The target is an archaeal GYD domain-containing protein.

Target sequence: MLFVSTIRAMPGKFDETVRMLKHSKIPDGVEIKEFLGLFGKPDAVVVFDARSESLAAEFVSQFGSVAEVSTALAIPVKELKWTR

Starting binder sequence: NPDLEEIEDVEQRVLAYLKDLDPDYIGKLRRYIARQIRYLRRLLRRLRRRPDAGSAETREAIREAERVIRRLETILRMLRGGMSMDEVYRRVQ

Folding the sequences together gives this model.
């Protein structure tokens, strides 16, 4: 299953968030496709595969004490079916 | 105060980059700082035009925006003048 998460450090937590991003723990069954730090909003974006929604949640929850995290299930745009 | 939090958050991010960003990305940092100065100047203009611009809360946010803009302008000038991120970080501590 493909997921996209956005990560934005809470006020005063940017240094700690960056450290956690650089040393993030990746559970077995999660595969990182892209992991980007941004000069803007949000602070980071990660595109990853996970075998389950619970593994996806396990991976992203490590950032929850220092950052606001938004996670969505994703598909490549070419797989969006548009009849018109 | 959400305005104060946002203003101080910008400053903290710039300081973190000065400390830990790989020097190969200094050009991106300079562009980022310039964008933040423009953003903070727009925020400052909006704060000054608020109906409650005279309130203690809004005056504090105006003062903080002015302070942070001056600090970021100093940082940007040092970086453009050829000072390394490490040297700038040490000088602004």
């Amino acid at each position: 299953m493909l997921f996209v998460s956005t990560i934005r450090a809470m006020p005063g937590k940017f240094d700690e968030t960056v450290r956690m991003l650089k040393h993030s723990k990746i559970p077995d069954g999660v595969e990182i496709k892209e992991f980007l730090g941004l000069f803007g909003k949000p602070d980071a974006v990660v595109v990853f595969d996970a075998r389950s929604e619970s593994l996806a949640a396990e991976f992203v929850s490590q950032f929850g004490s220092v950052a606001e995290v938004s996670t969505a299930l994703a598909i490549p745009v070419k797989e969006l079916k548009w009849t018109r | 105060n959400p305005d104060l939090e946002e203003i101080e958050d910008v400053e903290q991010r710039v300081l973190a980059y000065l400390k830990d960003l790989d020097p190969d990305y200094i050009g991106k940092l300079r562009r980022y700082i310039a964008r933040q100065i423009r953003y903070l100047r727009r925020l400052l203009r909006r704060l000054r035009r608020r109906p409650d611009a005279g309130s203690a809360e809004t005056r504090e946010a105006i003062r903080e925006a002015e302070r942070v803009i001056r600090r970021l302008e100093t940082i940007l000038r040092m970086l453009r003048g050829g000072m390394s991120m490490d040297e700038v970080y040490r000088r602004v501590q």

Every binding effect described here, like every structure, is predicted by computation rather than measured.

## Candidate 1

The binder edits are A16V and D20E, both in helix 1. A16 rests against target F14, while D20 sits near the similarly charged target D15. Predicted affinity increases, and this becomes the parent sequence. Valine touches target F14 and D15, and binder Q12 meets target G12. E20, though still near target D15, forms a salt bridge with target K22. Fuller packing and longer reach may both help.

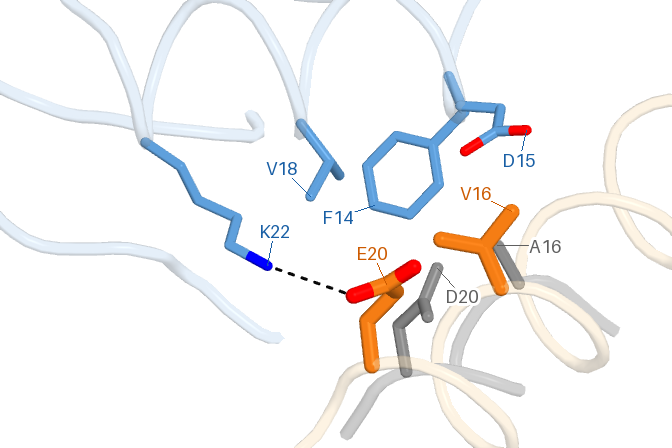
A16V and D20E (old side chains gray, new orange) with target F14, D15, V18 and K22 (blue). Each close-up shows one of several predicted models, with close polar atoms joined by dashes; only those that persist from model to model count as bonds in the text.

## Candidate 2

K19R in helix 1 and L72F in helix 3 replace residues without persistent target contacts in the parent sequence. Computed binding goes up, and both edits are kept. R19 pairs with target D15 while F72 stays off the interface, making the salt bridge a plausible but unisolated cause.

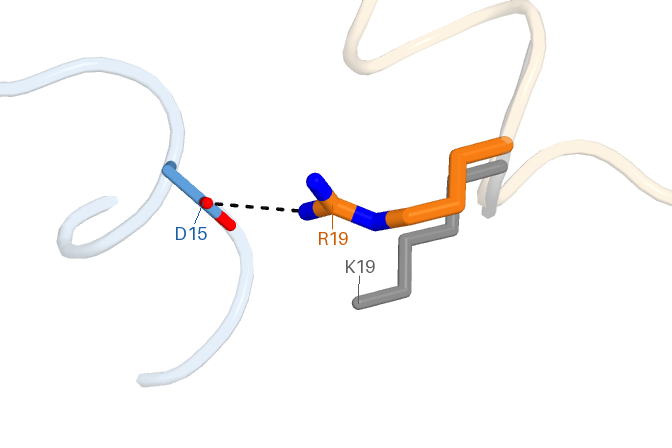
K19R beside target D15.

## Candidate 3

L21M, in the loop after helix 1, and Y32P, in helix 2, alter two residues touching target F39. The predicted loss is large, and neither is retained. Both replacements still reach that ring, but binder K28 leaves it, and Q12 loses its hydrogen bond to target G12. Proline probably distorts the helix.

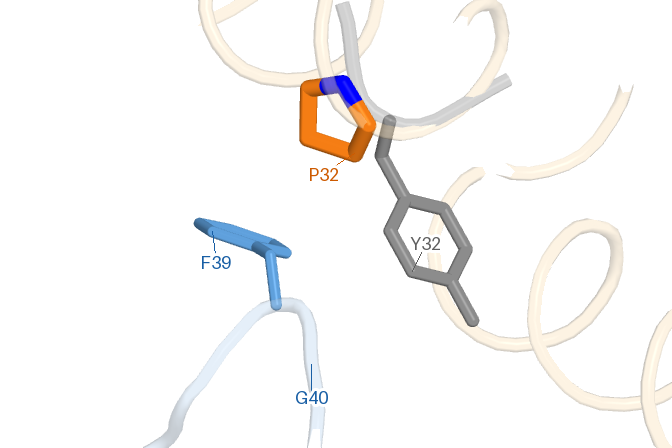
Y32P with target F39 and G40.

## Candidate 4

D9N in helix 1 and R35W in helix 2 replace residues that hydrogen-bond to the target backbone at G12 and F39, respectively. The modelled interface deteriorates sharply, so the parent sequence stands. N9 only grazes target P11 and G12, W35 makes no lasting contact, and binder Q12 trades its bond to target G12 for contact with target F14. The missing hydrogen bonds likely matter.

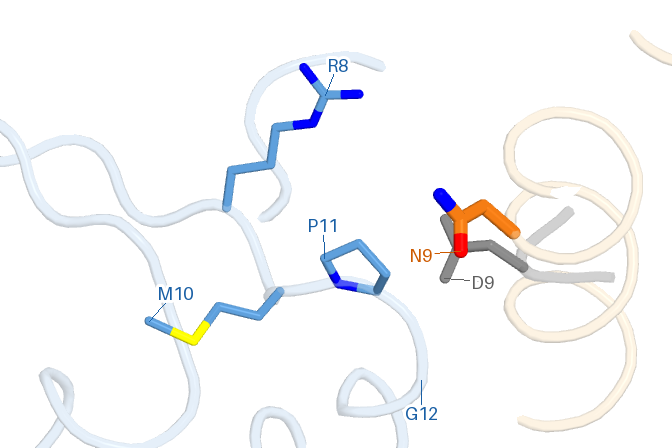
D9N near target R8, M10, P11 and G12.

## Candidate 5

E5D and R13D both lie in helix 1. E5 touches target P11; R13 lies against target F14 and pairs with target D43, near the positive target R8. Predicted affinity decreases steeply, and the edits are dropped. No reliable binding arrangement emerges, perhaps because D13 would repel target D43.

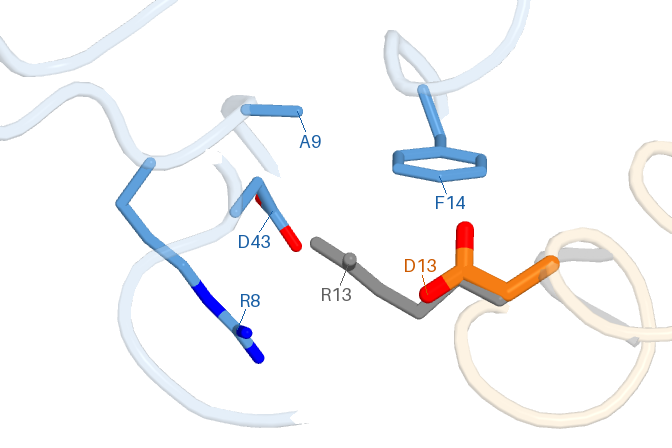
R13D, overlaid on the parent pose, with target R8, F14 and D43.

## Candidate 6

R13W replaces the partner of target F14 and D43, while K28L changes a helix 2 contact with target F39. Computed binding goes far down, and neither edit stays. The binder cannot be placed confidently. Tryptophan cannot preserve the salt bridge, though K28L may also contribute.

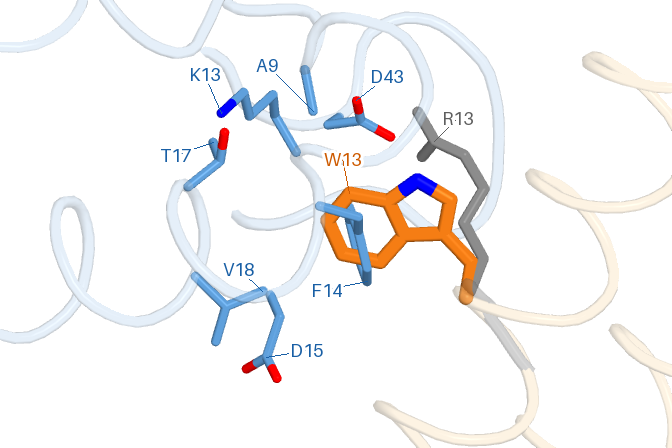
R13W, overlaid on the parent pose, with target F14, D15, V18 and D43.

## Candidate 7

Y17F comes with D22P in the loop and R46E in helix 2. Y17, in helix 1, touches target F14 and F39 and hydrogen-bonds to the backbone of target L38; D22 and R46 lack stable contacts. The result is a predicted gain and a new parent sequence. F17 keeps both aromatic contacts without the hydrogen bond, while binder E20 now meets target V18 and binder Y25 meets target F39. Phenylalanine may suit this nonpolar patch, although P22 and E46, still off the interface, could act indirectly.

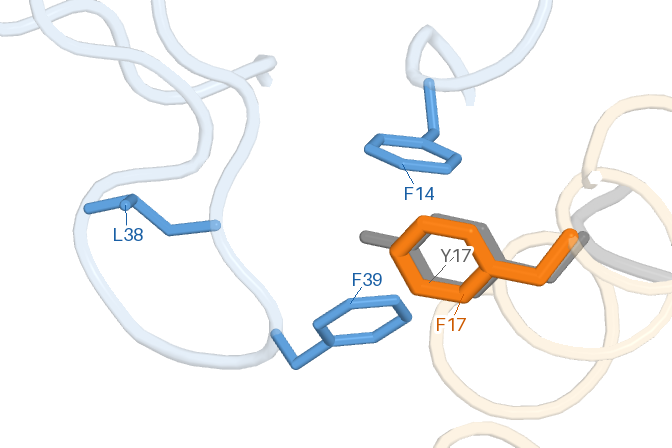
Y17F with target F14, L38 and F39.

## Candidate 8

Two reversions, F17Y and E20D, accompany K28R. F17 touches target F14 and F39, E20 engages target V18 and K22, and K28 leans on target F39. A large predicted loss rules them out. Y17 regains its hydrogen bond and R28 keeps the ring contact, but D20 loses both partners and sits near target D15. The shorter acid is a likely contributor.

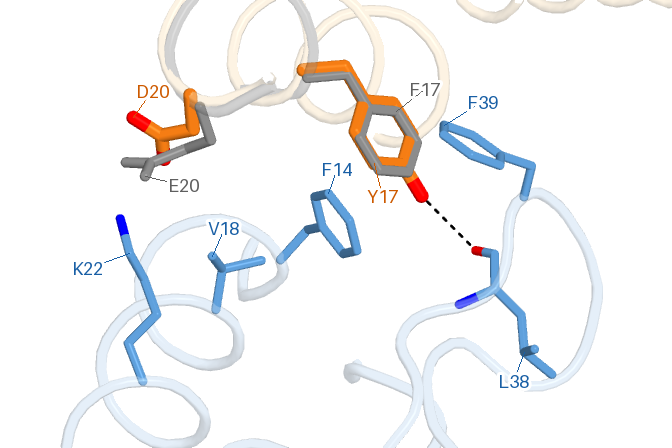
F17Y and E20D with target F14, V18, K22, L38 and F39.

## Candidate 9

F17K and L21H change two neighbours of target F39, the first also touching target F14. Predicted affinity decreases, leaving the parent sequence unchanged. K17 touches target F14 and bonds to the backbone of target L38, but only H21 still meets target F39. Polar side chains probably cover this patch less well.

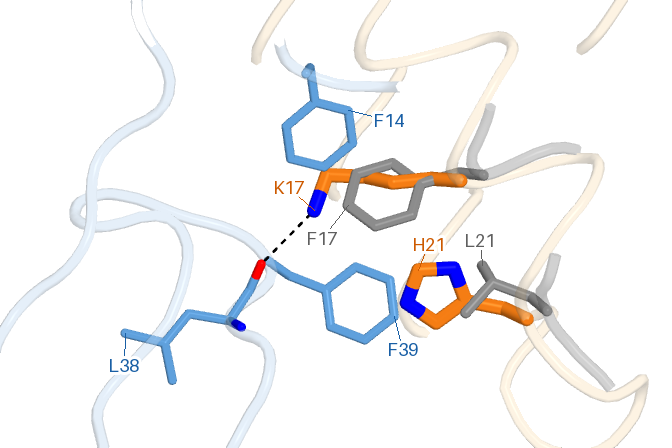
F17K and L21H with target F14, L38 and F39.

## Candidate 10

Q12R and R13V are adjacent in helix 1. Q12 hydrogen-bonds to the target backbone at G12 and F14, and R13 engages target F14 and D43. Computed binding goes down sharply, and both are discarded. R12 merely brushes target D15, V13 keeps the ring contact without the salt bridge, and binder E5 leaves target P11. Losing both polar anchors could explain this.

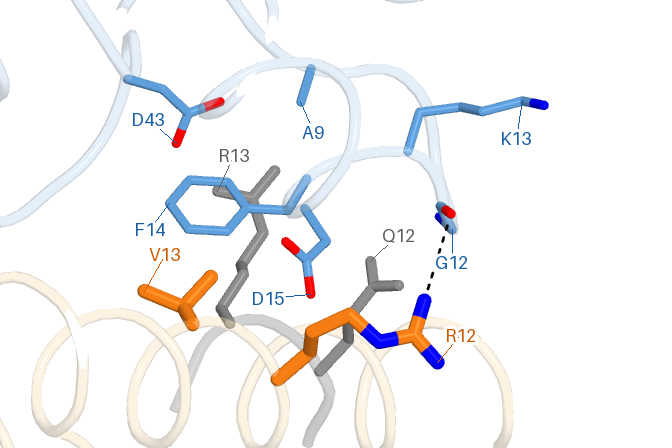
Q12R and R13V with target G12, F14, D15 and D43.

## Candidate 11

E5W now joins R13V, changing the contacts with target P11, F14 and D43. The modelled interface deteriorates, and the pair is set aside. V13 retains only target F14, W5 disengages, binder D9 leaves target P11, and binder D9 and Q12 lose their bonds to target G12. The start of helix 1 seems to loosen.

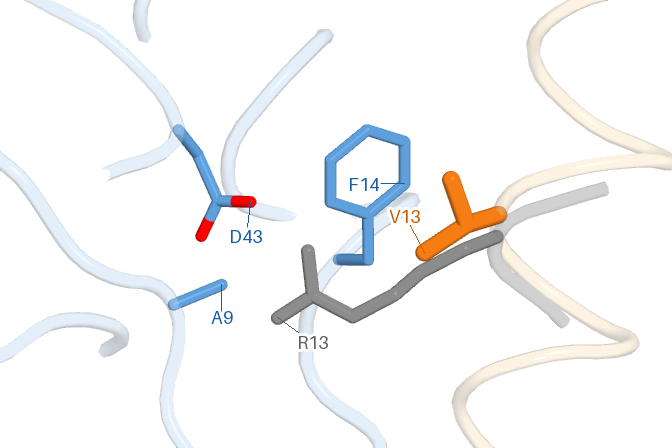
R13V with target A9, F14 and D43.

## Candidate 12

Q12K and F17I replace the glutamine bonded to the target backbone and the ring touching target F14 and F39. There is a predicted loss, so neither carries forward. K12 pairs with target D15, I17 misses target F39, and binder D9 slips off target P11. The new salt bridge apparently cannot repay the lost backbone bonds and packing.

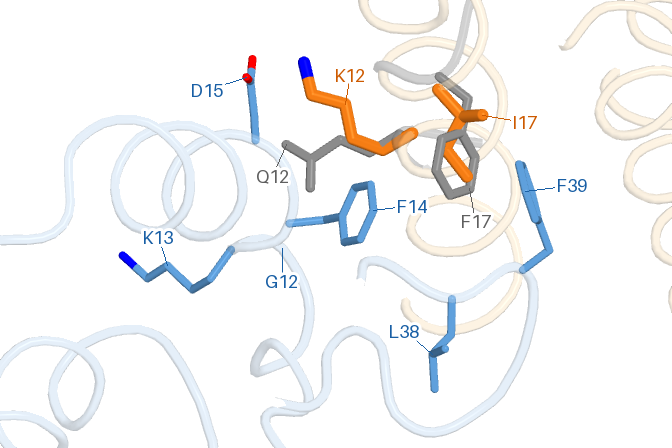
Q12K and F17I with target G12, F14, D15 and F39.

## Candidate 13

Q12N shortens the partner of target G12 and F14, and P22D changes a noncontacting loop residue. Predicted affinity decreases greatly, and the parent sequence remains. N12 only skims target F14, and D22 stays uninvolved. Binder E5 and D9 release target P11 and G12, while binder E20 nears the like-charged target D15. Asparagine is probably too short for glutamine's hydrogen bonds.

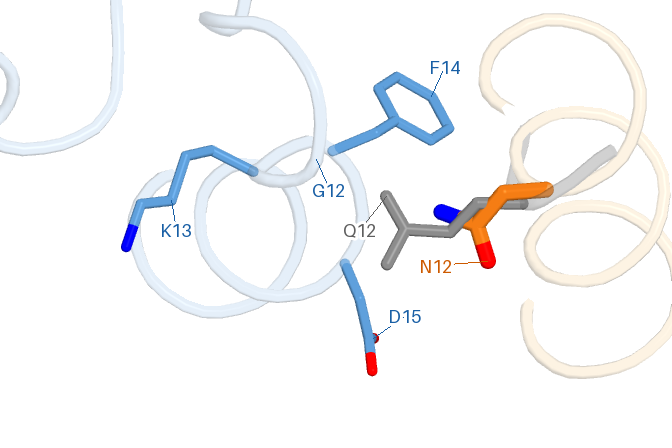
Q12N with target G12, K13, F14 and D15.

## Candidate 14

E5K, Q12D and Y25W alter contacts with target P11, the G12 and F14 backbone, and F39, respectively. The modelled interface deteriorates severely, and none is kept. W25, in helix 2, holds its contact, but K5 disengages, D12 hardly reaches target G12, and binder D9 lets go. The damage appears centred on helix 1.

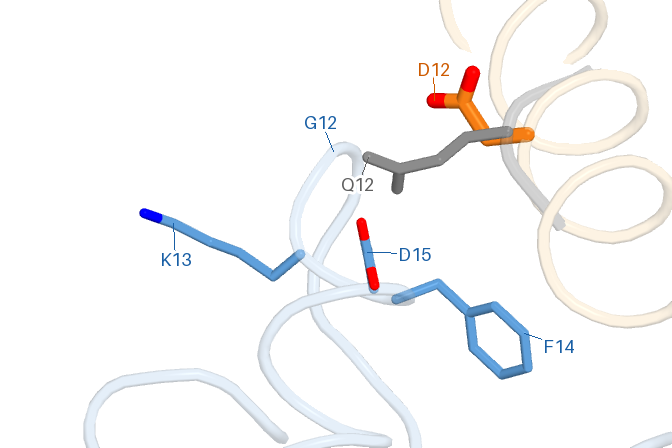
Q12D with target G12, K13, F14 and D15.

## Candidate 15

The edits are E5F, R13M and V16Y. E5 meets target P11, R13 engages target F14 and D43, and V16 nestles among target F14, D15 and V18. A large predicted loss excludes all three. With no dependable pose, contacts cannot explain it; crowding by tyrosine and the missing positive charge are possibilities.

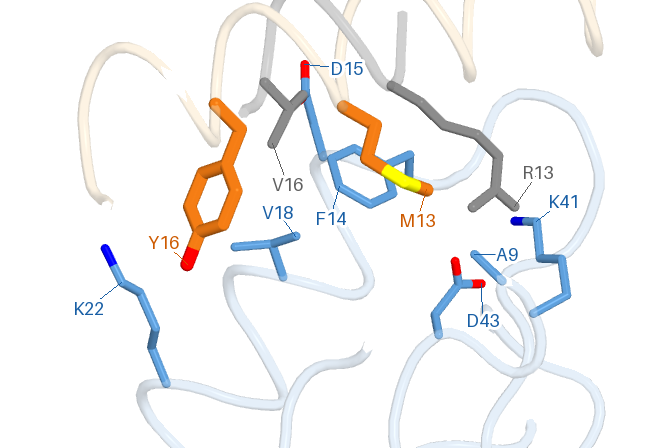
V16Y and R13M with target F14, D15, V18 and D43.

## Candidate 16

V16N changes the contact with target F14, D15 and V18, and R35Y replaces the residue bonded to the backbone of target F39. Computed binding goes down steeply, and both are abandoned. The binder's placement is uncertain. Asparagine may suit this largely nonpolar spot poorly, and tyrosine may not reproduce arginine's bond.

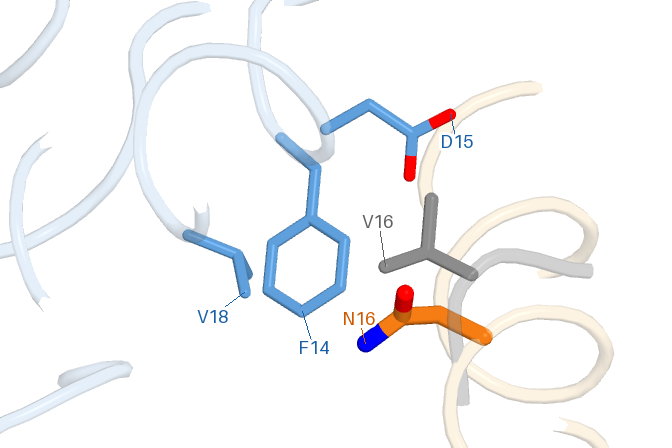
V16N with target F14, D15 and V18.

## Candidate 17

R13E reverses the charge beside target F14 and D43, while Y25L changes a contact with target F39. Predicted affinity decreases sharply, and the parent sequence is retained. No convincing pose results. Repulsion from target D43 is plausible, although Y25L may share responsibility.

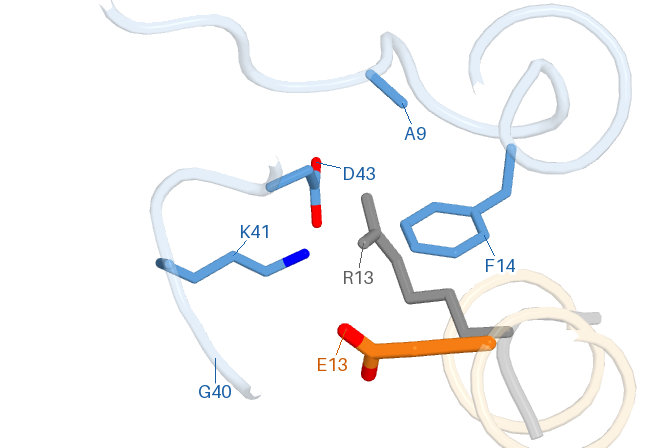
R13E with target F14, K41 and D43.

## The resulting design

Candidate 7 is the best overall, with a large predicted gain over the start and a confidently modelled interface. It carries A16V, Y17F, K19R, D20E, D22P, R46E and L72F.

Final binder sequence: NPDLEEIEDVEQRVLVFLRELPPDYIGKLRRYIARQIRYLRRLLRELRRRPDAGSAETREAIREAERVIRRFETILRMLRGGMSMDEVYRRVQ

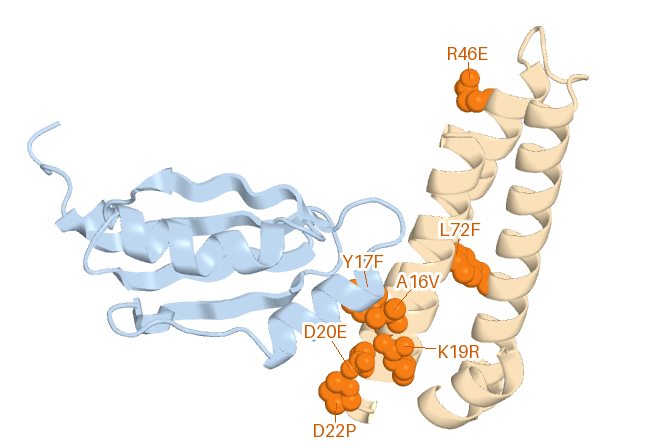
The final complex, with the target pale blue, the binder pale orange and side chains that differ from the start as orange spheres.

## What this target wants

Because edits always came in groups, individual preferences are inferences. The predictions favor nonpolar coverage of target F14 and F39: a compact valine at binder position 16, phenylalanine at 17 spanning both rings, and binder L21, Y25, K28 and Y32 around target F39.

They also favor polar side chains of suitable charge and reach. Binder R13, R19 and E20 pair with target D43, D15 and K22, respectively. Binder D9, Q12 and R35 hydrogen-bond to the target backbone, while binder E5 rests against target P11.

On the binder, the predictions argue against replacing Q12 or R13, shortening E20, putting proline at helical position 32, or placing aromatics at 35. Polar or bulky residues at 16 and nonaromatic ones at 17 also accompany predicted losses.